Designing an antibody Fv against UPF0235 protein Tph_c12870

The target, UPF0235 protein Tph_c12870 from Bacillota: MSWLSSYGCGVRIQVKVQPRASCNEVVGITEEYLRIRLTAPPVDGKANKQLVKFLGQLFRCGAGKVRILHGTSGRCKLVEIDGISEDDARRLVKNCFRTEV

The starting Fv, with heavy (HC) and light (LC) chains each numbered sequentially: VH: DVQLQESGPSLVKPSQTLSLTCSVTGDSITSNDWSWIRKFPGNRLEYMGYVNKKGKTGYNPSLKSRISITRDTSKNQYYLDLNSVTTEDTATYYCANFRPDYWGQGTLVTVSA VL: DIVLTQSPATLSVTPGNSVSLSCRASQSVGMLLHWYQQKSHESPRLLIKYVDQLESGIPSRFRGRGRGTRFRLSINSVETEDFGMYFCQQVFNNVHTFGGGTKLEIK

In silico complex, binder last:
Amino acid sequence: MSWLSSYGCGVRIQVKVQPRASCNEVVGITEEYLRIRLTAPPVDGKANKQLVKFLGQLFRCGAGKVRILHGTSGRCKLVEIDGISEDDARRLVKNCFRTEV
Amino acid sequence: DVQLQESGPSLVKPSQTLSLTCSVTGDSITSNDWSWIRKFPGNRLEYMGYVNKKGKTGYNPSLKSRISITRDTSKNQYYLDLNSVTTEDTATYYCANFRPDYWGQGTLVTVSA
Amino acid sequence: DIVLTQSPATLSVTPGNSVSLSCRASQSVGMLLHWYQQKSHESPRLLIKYVDQLESGIPSRFRGRGRGTRFRLSINSVETEDFGMYFCQQVFNNVHTFGGGTKLEIK
């Protein structure tokens, strides 16, 4: 299953989270996952809340457009982001790897 | 507090176009994605298609070129047109949002000579 | 096209007993499957979204499980209000295919 797919007026993203990191950041893309580091501990939805906020900022859509559909207790999460195209989402993620300037 | 209400004819003759209206209250038609679903005699459900908040549509391949879903943002309504109906199109028709978690009451349409 | 096959077509049960309803998908839909209840002369009612997430207001006797191509809806201690039709729906793609349904009826 691809890390990014179109659905409705938005996208679905498979995310793999590394908690307790030194900063929030996009680490990389595999075929199946967008890999993200978060500073929050992996307890009681703290990482989930931070993930939703981080993705809202990353995709320039606000946290209200981001929903964790499944995987709330695991490191692998299925996320839906409303109102962004697959092409725009892919572009915004690629820009994270090129922190030139 | 979103409410959906179907309206239209209850009887349509074969070969005619079935046309239904869904009136939406409690939400703007342009803020959500909307669907048509029907239930046949014998209790089978069929997802017919959708129109998304950008006005793009997607249809069940079984309905192919017979179906059209449109909307009128000034009236806060969206529509179903199903061309060239037969008695096999007799069903209860529901409007619903795309997810769906809001459904209309449904309207029975009978296709009969 | 994703086909959902529900079994049994009809399930007869005495109130107080428990039941399990099956839904099988023709291809993997991951966890992107919902369950609905429909009683006579009513609109379908969402029970469970994304396999195992109970919708607000739905009694805890309803439970979903499964992944990929095989899914089940369980009803613990069936009550008289539970009789009716039950449908699974995939939301993996934009054409949200329904299963053929299971009729739950009094034995």

Every structure and binding outcome here is computed rather than measured.

Step 1. The binder with aspartate in place of HC Asn52, methionine in place of LC Gln53, leucine in place of LC Val91 and tyrosine in place of LC Phe92 is predicted to underperform the starting design badly. Originally, HC Asn52 rests on target Cys9, LC Gln53 hydrogen-bonds to the backbone of target Leu69, and the backbones of LC Val91 and Phe92 bond to target Arg12. The variant has no reliable pose, so no single edit can be blamed.

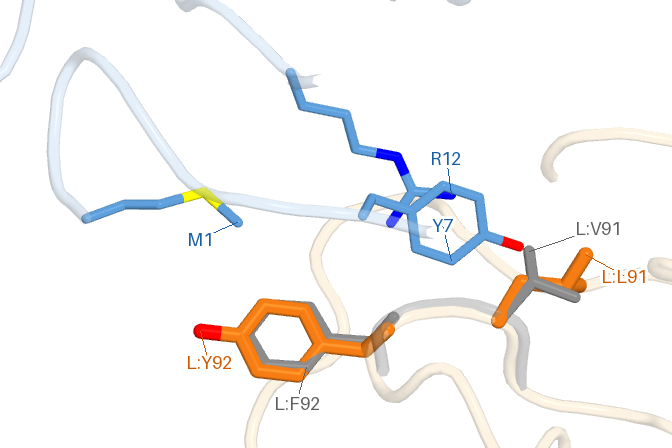
Tyrosine at LC 92 and leucine at LC 91, overlaid on the earlier pose near target Met1, Tyr7 and Arg12, with old side chains gray, new ones orange and target residues blue. Dashes in these pictures mark polar contacts in a single prediction; only those that persist from model to model count as bonds in the text.

Step 2. With phenylalanine in place of LC His96, predicted affinity falls sharply. The histidine, in CDR-L3, hydrogen-bonds to target Tyr7, which phenylalanine's side chain cannot do. No convincing complex emerges, suggesting that the starting pose relies on that bond.

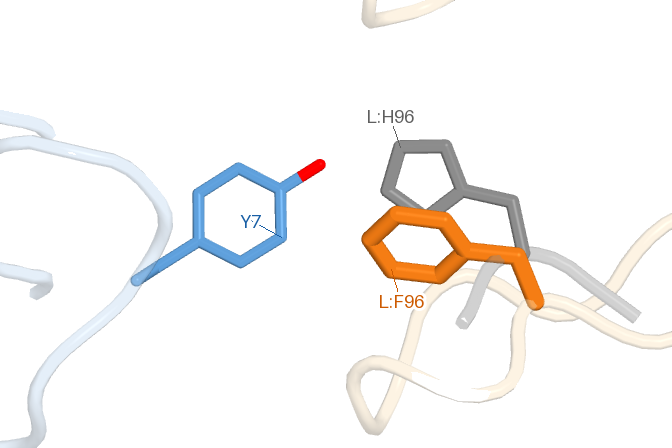
Phenylalanine at LC 96, overlaid on the earlier pose beside target Tyr7.

Step 3. Leucine in place of HC Asn52 and aspartate in place of LC Val91 may make the binder more potent, the prediction indicates. HC Leu52, in CDR-H2, covers target Gly8 as well as Cys9. LC Asp91 keeps the backbone bond to target Arg12, adds a salt bridge to it and lies against target Tyr7. The pose shifts, bringing LC Tyr50 onto target Arg12 and Leu78 while HC Lys53 loses its salt bridge to target Asp82. Charge pairing and broader packing could both contribute, and this becomes the working design.

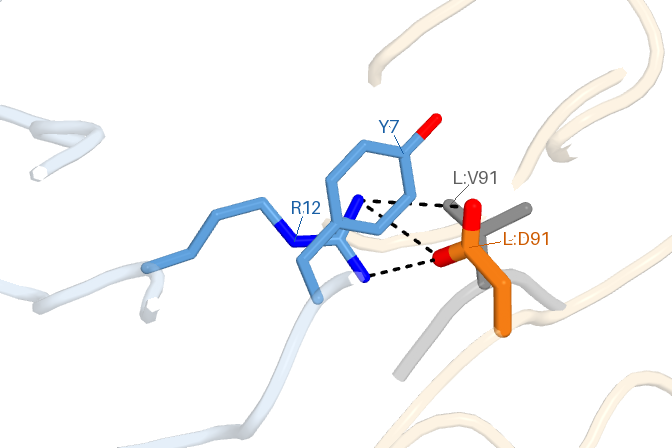
Aspartate at LC 91 with target Tyr7 and Arg12, the old binder overlaid on the new pose.

Step 4. All told, the variant with phenylalanine in place of LC Leu32 and arginine in place of LC Tyr50 is predicted to bind far more weakly than the working design. LC Phe32 touches target Arg12 and Leu78 just as leucine does. LC Arg50, in CDR-L2, still reaches target Leu69 but gives up tyrosine's contact with Leu78 and its hydrogen bond to Arg12. It also sets a positive charge beside that arginine, so repulsion is a likely factor.

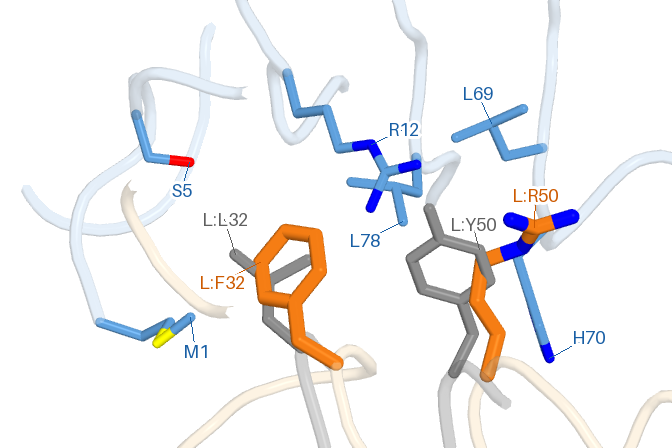
Arginine at LC 50 and phenylalanine at LC 32 near target Arg12, Leu69, His70 and Leu78.

Step 5. The binder with asparagine in place of HC Lys54, leucine in place of HC Phe98, glutamine in place of LC Val95 and phenylalanine in place of LC His96 is predicted to outbind the working design. HC Asn54 stays on target Cys9, HC Leu98 keeps target Tyr7 but lets go of Gly8, and LC 95 has no lasting contact either way. Unlike in step 2, LC His96 has no stable bond to lose, and phenylalanine now packs against target Tyr7. That may explain why the same edit fits here, though the credit belongs to the group. All four carry forward.

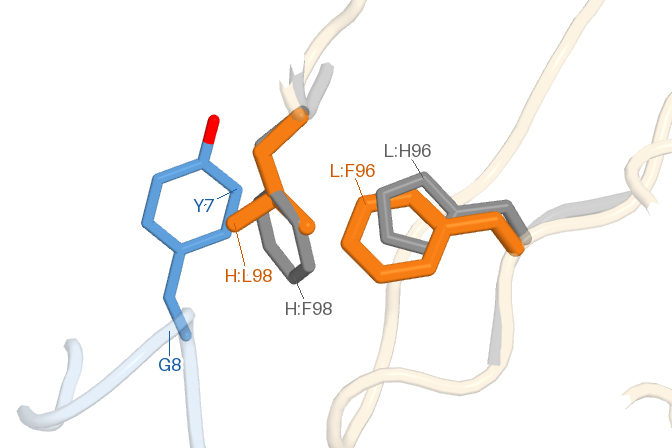
Leucine at HC 98 and phenylalanine at LC 96 beside target Tyr7 and Gly8.

Step 6. With arginine in place of both HC Leu98 and LC Asp91, modelled affinity drops steeply. Both old residues touch target Tyr7, and the aspartate pairs with target Arg12. No dependable pose is found, plausibly because the edits replace an attraction with a repulsion and crowd Tyr7 with charge.

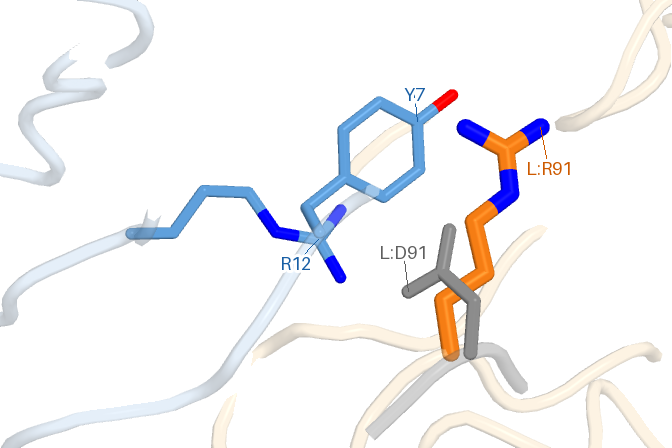
Arginine at LC 91, overlaid on the earlier pose near target Tyr7 and Arg12.

Step 7. Serine in place of HC Leu52, isoleucine in place of LC Gln53, threonine in place of LC Asp91 and tyrosine in place of LC Phe92 may leave the binder far less potent, by prediction. Serine offers less surface to target Gly8 and Cys9, isoleucine cannot copy glutamine's bond to target Leu69, and threonine has no charge for target Arg12. LC Phe92 sits on target Ser2 and Ser5, but without a trustworthy pose its replacement cannot be judged.

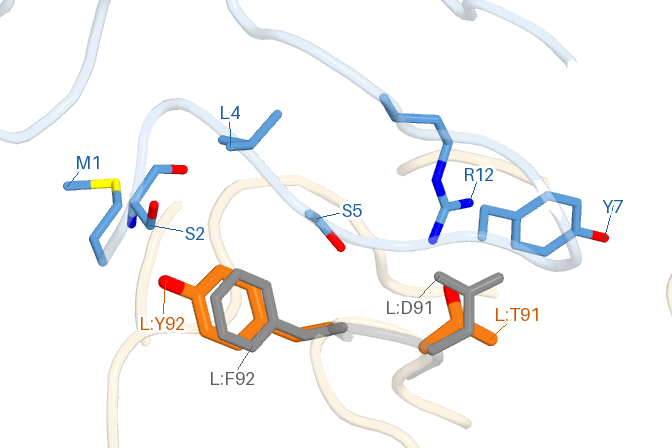
Tyrosine at LC 92 and threonine at LC 91, overlaid on the earlier pose near target Ser2, Ser5, Tyr7 and Arg12.

Step 8. Overall, the variant with threonine in place of LC Asp91 and serine in place of LC Asn93 is expected to bind much more weakly. LC Thr91 still touches target Tyr7 but loses both the salt bridge and the backbone bond to Arg12. LC Ser93 drops asparagine's bonds to target Ser5 and Ser6, and neighbouring LC Asn94 slips off target Ser6 and Tyr7. CDR-L3 appears to loosen along this whole strand of the target.

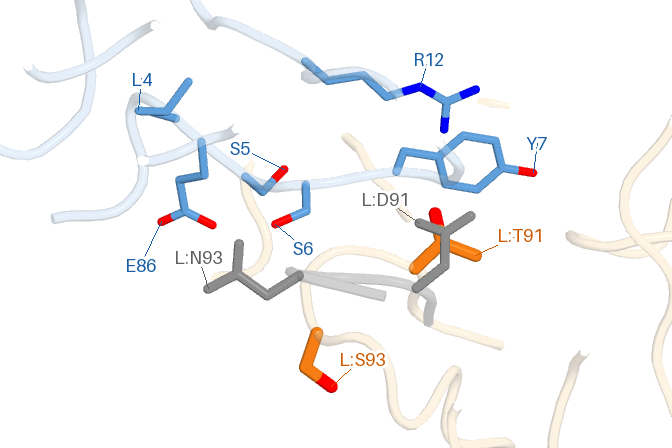
Threonine at LC 91 and serine at LC 93 near target Ser5, Ser6, Tyr7 and Arg12.

Step 9. The binder with isoleucine in place of HC Leu52, tyrosine in place of HC Leu98, isoleucine in place of LC Gly30 and phenylalanine in place of LC Asp91 falls far short of the working design in the prediction. LC Gly30 only grazes target Met1 and Gln14, while the other three line target Tyr7, Gly8 and Cys9. The variant yields no credible pose. Added bulk and the missing partner for target Arg12 are both possible causes.

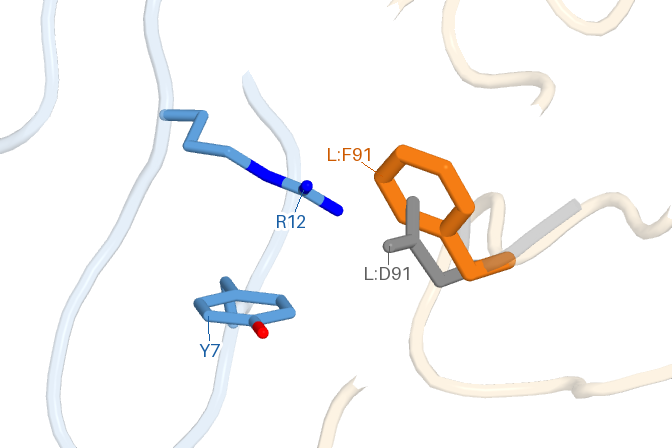
Phenylalanine at LC 91, overlaid on the earlier pose near target Tyr7 and Arg12.

Step 10. With proline in place of HC Arg99, computed affinity falls a long way. The edit removes a positive charge near target Arg12 and adds packing on Tyr7, both apparently helpful. However, HC Leu98 comes off target Tyr7, and LC Leu32 loses touch with target Arg12. Proline restricts the backbone, so it may bend CDR-H3 into a less suitable shape.

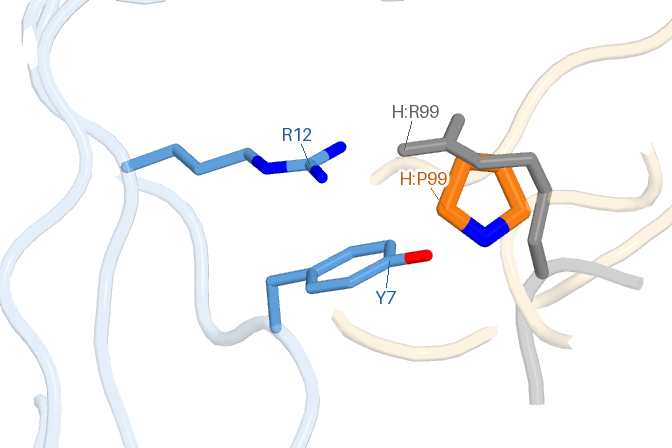
Proline at HC 99 near target Tyr7 and Arg12.

Step 11. Histidine in place of LC Gly30, tyrosine in place of LC Gln53, glutamine in place of LC Asp91 and serine in place of LC Phe96 are predicted to make the binder much less potent. LC His30 gains hydrogen bonds to target Ser2 and Gln14. Meanwhile LC Tyr53 leaves target Leu69 and His70, LC Gln91 loses target Arg12, and little LC Ser96 no longer holds target Tyr7. The new bonds apparently cannot repay those losses.

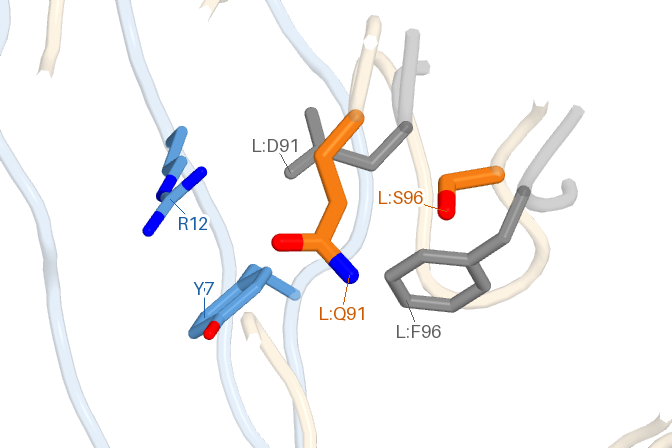
Glutamine at LC 91 and serine at LC 96 near target Tyr7 and Arg12.

Step 12. On balance, the variant with glutamate in place of HC Asn54 and lysine in place of LC Asn94 binds far more weakly in the model. HC Glu54 remains on target Cys9, and LC Lys94 preserves asparagine's contacts with target Ser6, Tyr7 and Gly8. Farther away, LC Met31 and Gln53 stop packing on target His70, though LC Tyr50 moves onto it. These contacts do not explain so large a drop.

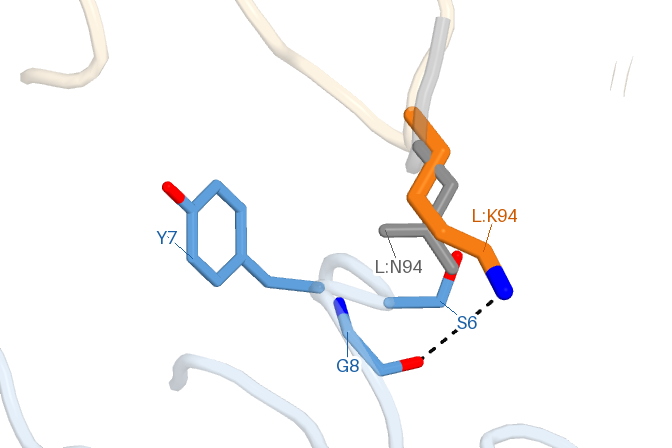
Lysine at LC 94 alongside target Ser6, Tyr7 and Gly8.

Step 13. The binder with isoleucine in place of LC Tyr50 and serine in place of LC Asn93 roughly matches the working design in predicted binding. LC Ile50 keeps target Leu69 and Leu78 and adds His70, suggesting that this greasy patch does not require a ring. LC Ser93 loses the bond to target Ser6 but retains the backbone bond to Ser5, which points toward threonine as the bigger problem in step 8. Neither edit is kept.

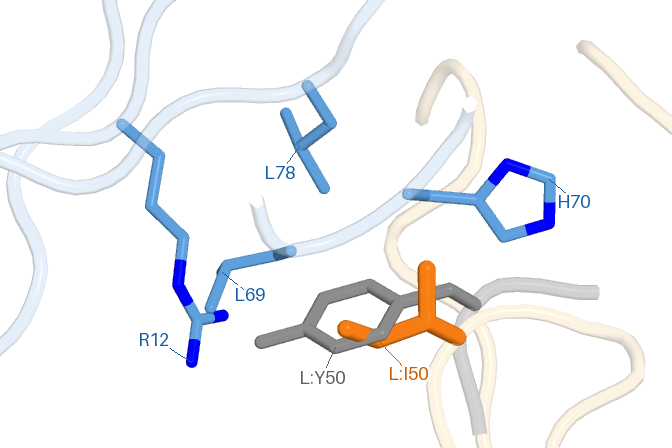
Isoleucine at LC 50 among target Arg12, Leu69, His70 and Leu78.

Step 14. With asparagine in place of HC Leu52 and histidine in place of HC Leu98, expected affinity declines sharply. HC Asn52 holds target Cys9 but not Gly8, and HC His98 only brushes target Tyr7. Both edits trade hydrocarbon for polar groups, and the thinner packing probably accounts for some of the loss.

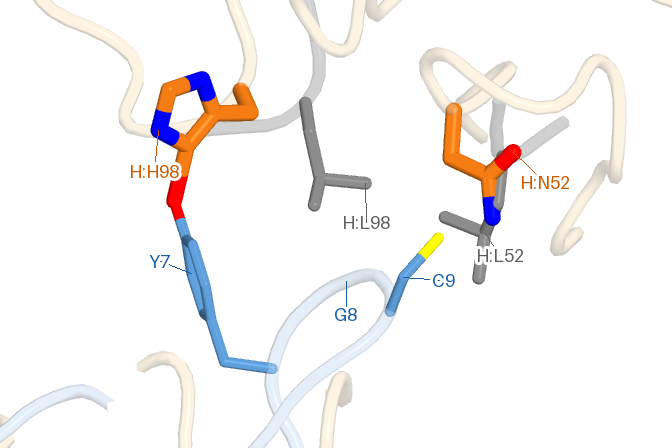
Asparagine at HC 52 and histidine at HC 98 near target Tyr7, Gly8 and Cys9.

Step 15. Aspartate in place of LC Leu32 and glycine in place of LC Tyr50 may render the binder far less potent, according to the prediction. The old side chains together cover target Arg12, Leu69 and Leu78, and without them the model finds no convincing pose. An acid near Arg12 sounds attractive, but this pair of edits likely leaves the two target leucines without a hydrophobic partner.

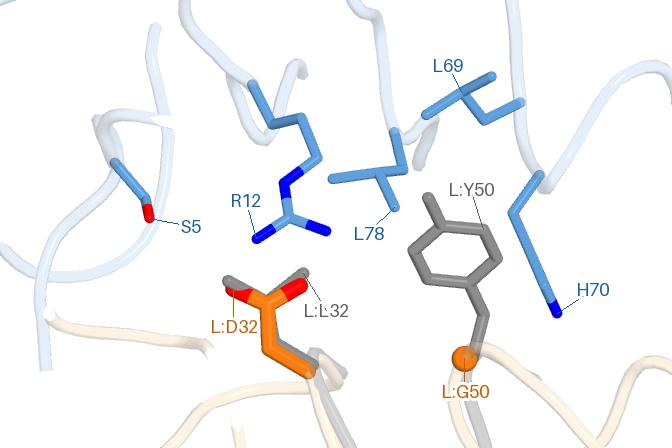
Aspartate at LC 32 and glycine at LC 50, overlaid on the earlier pose near target Arg12, Leu69 and Leu78.

Step 16. All told, the variant with tyrosine in place of LC Phe92 is predicted to bind more strongly. The ring stays on target Ser5 and now packs on Met1, while the side chain hydrogen-bonds to the backbone of Ser2, plausibly the source of the gain. LC Asp91 loses its backbone bond to target Arg12 but keeps the salt bridge. Tested alone, this edit reveals a benefit that was not visible in steps 1 and 7, and it is kept.

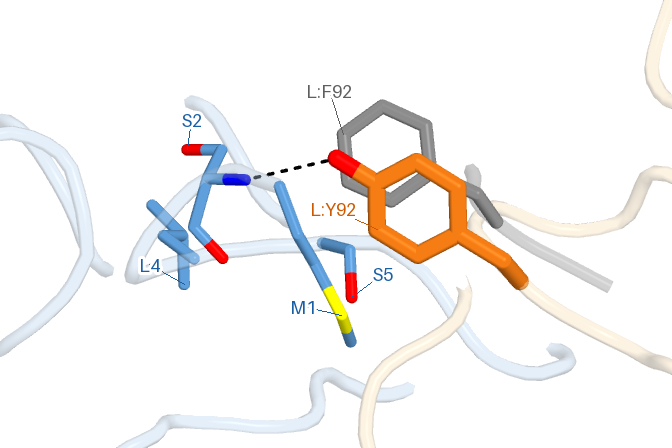
Tyrosine at LC 92 beside target Met1, Ser2, Leu4 and Ser5.

The best design combines the edits of steps 3, 5 and 16, and is predicted to bind far better than the start, with a confidently modelled interface.

Its sequence: VH: DVQLQESGPSLVKPSQTLSLTCSVTGDSITSNDWSWIRKFPGNRLEYMGYVLKNGKTGYNPSLKSRISITRDTSKNQYYLDLNSVTTEDTATYYCANLRPDYWGQGTLVTVSA VL: DIVLTQSPATLSVTPGNSVSLSCRASQSVGMLLHWYQQKSHESPRLLIKYVDQLESGIPSRFRGRGRGTRFRLSINSVETEDFGMYFCQQDYNNQFTFGGGTKLEIK

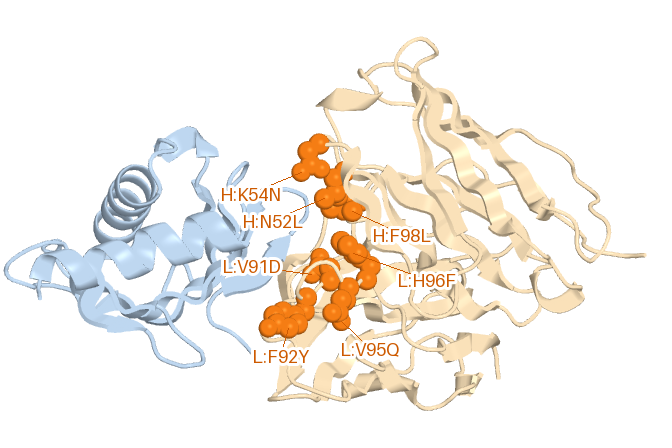
The final complex, with the target pale blue, the binder pale orange and side chains that differ from the start as orange spheres.

For this target, the predictions favor a binder that grips the N-terminal stretch and answers Arg12 with a negative charge. Aspartate at LC 91 supplies that charge, and every variant replacing it fares far worse, although always alongside other edits. Tyrosine at LC 92 anchors the target's first residues, and asparagines at LC 93 and 94 follow its strand through Ser6, with serine tolerated at LC 93 in one setting.

The predictions also favor hydrophobic cover: leucine at HC 52 over target Gly8 and Cys9, and leucine at HC 98 with phenylalanine at LC 96 around target Tyr7, the latter only once the pose has shifted. Target Leu69 and Leu78 suit leucine at LC 32 and tyrosine or isoleucine at LC 50, with LC Gln53 bonding to the backbone of Leu69. They disfavor new positive charges near target Arg12, small or polar replacements at the packing positions, proline at HC 99, and the pairing of glutamate at HC 54 with lysine at LC 94.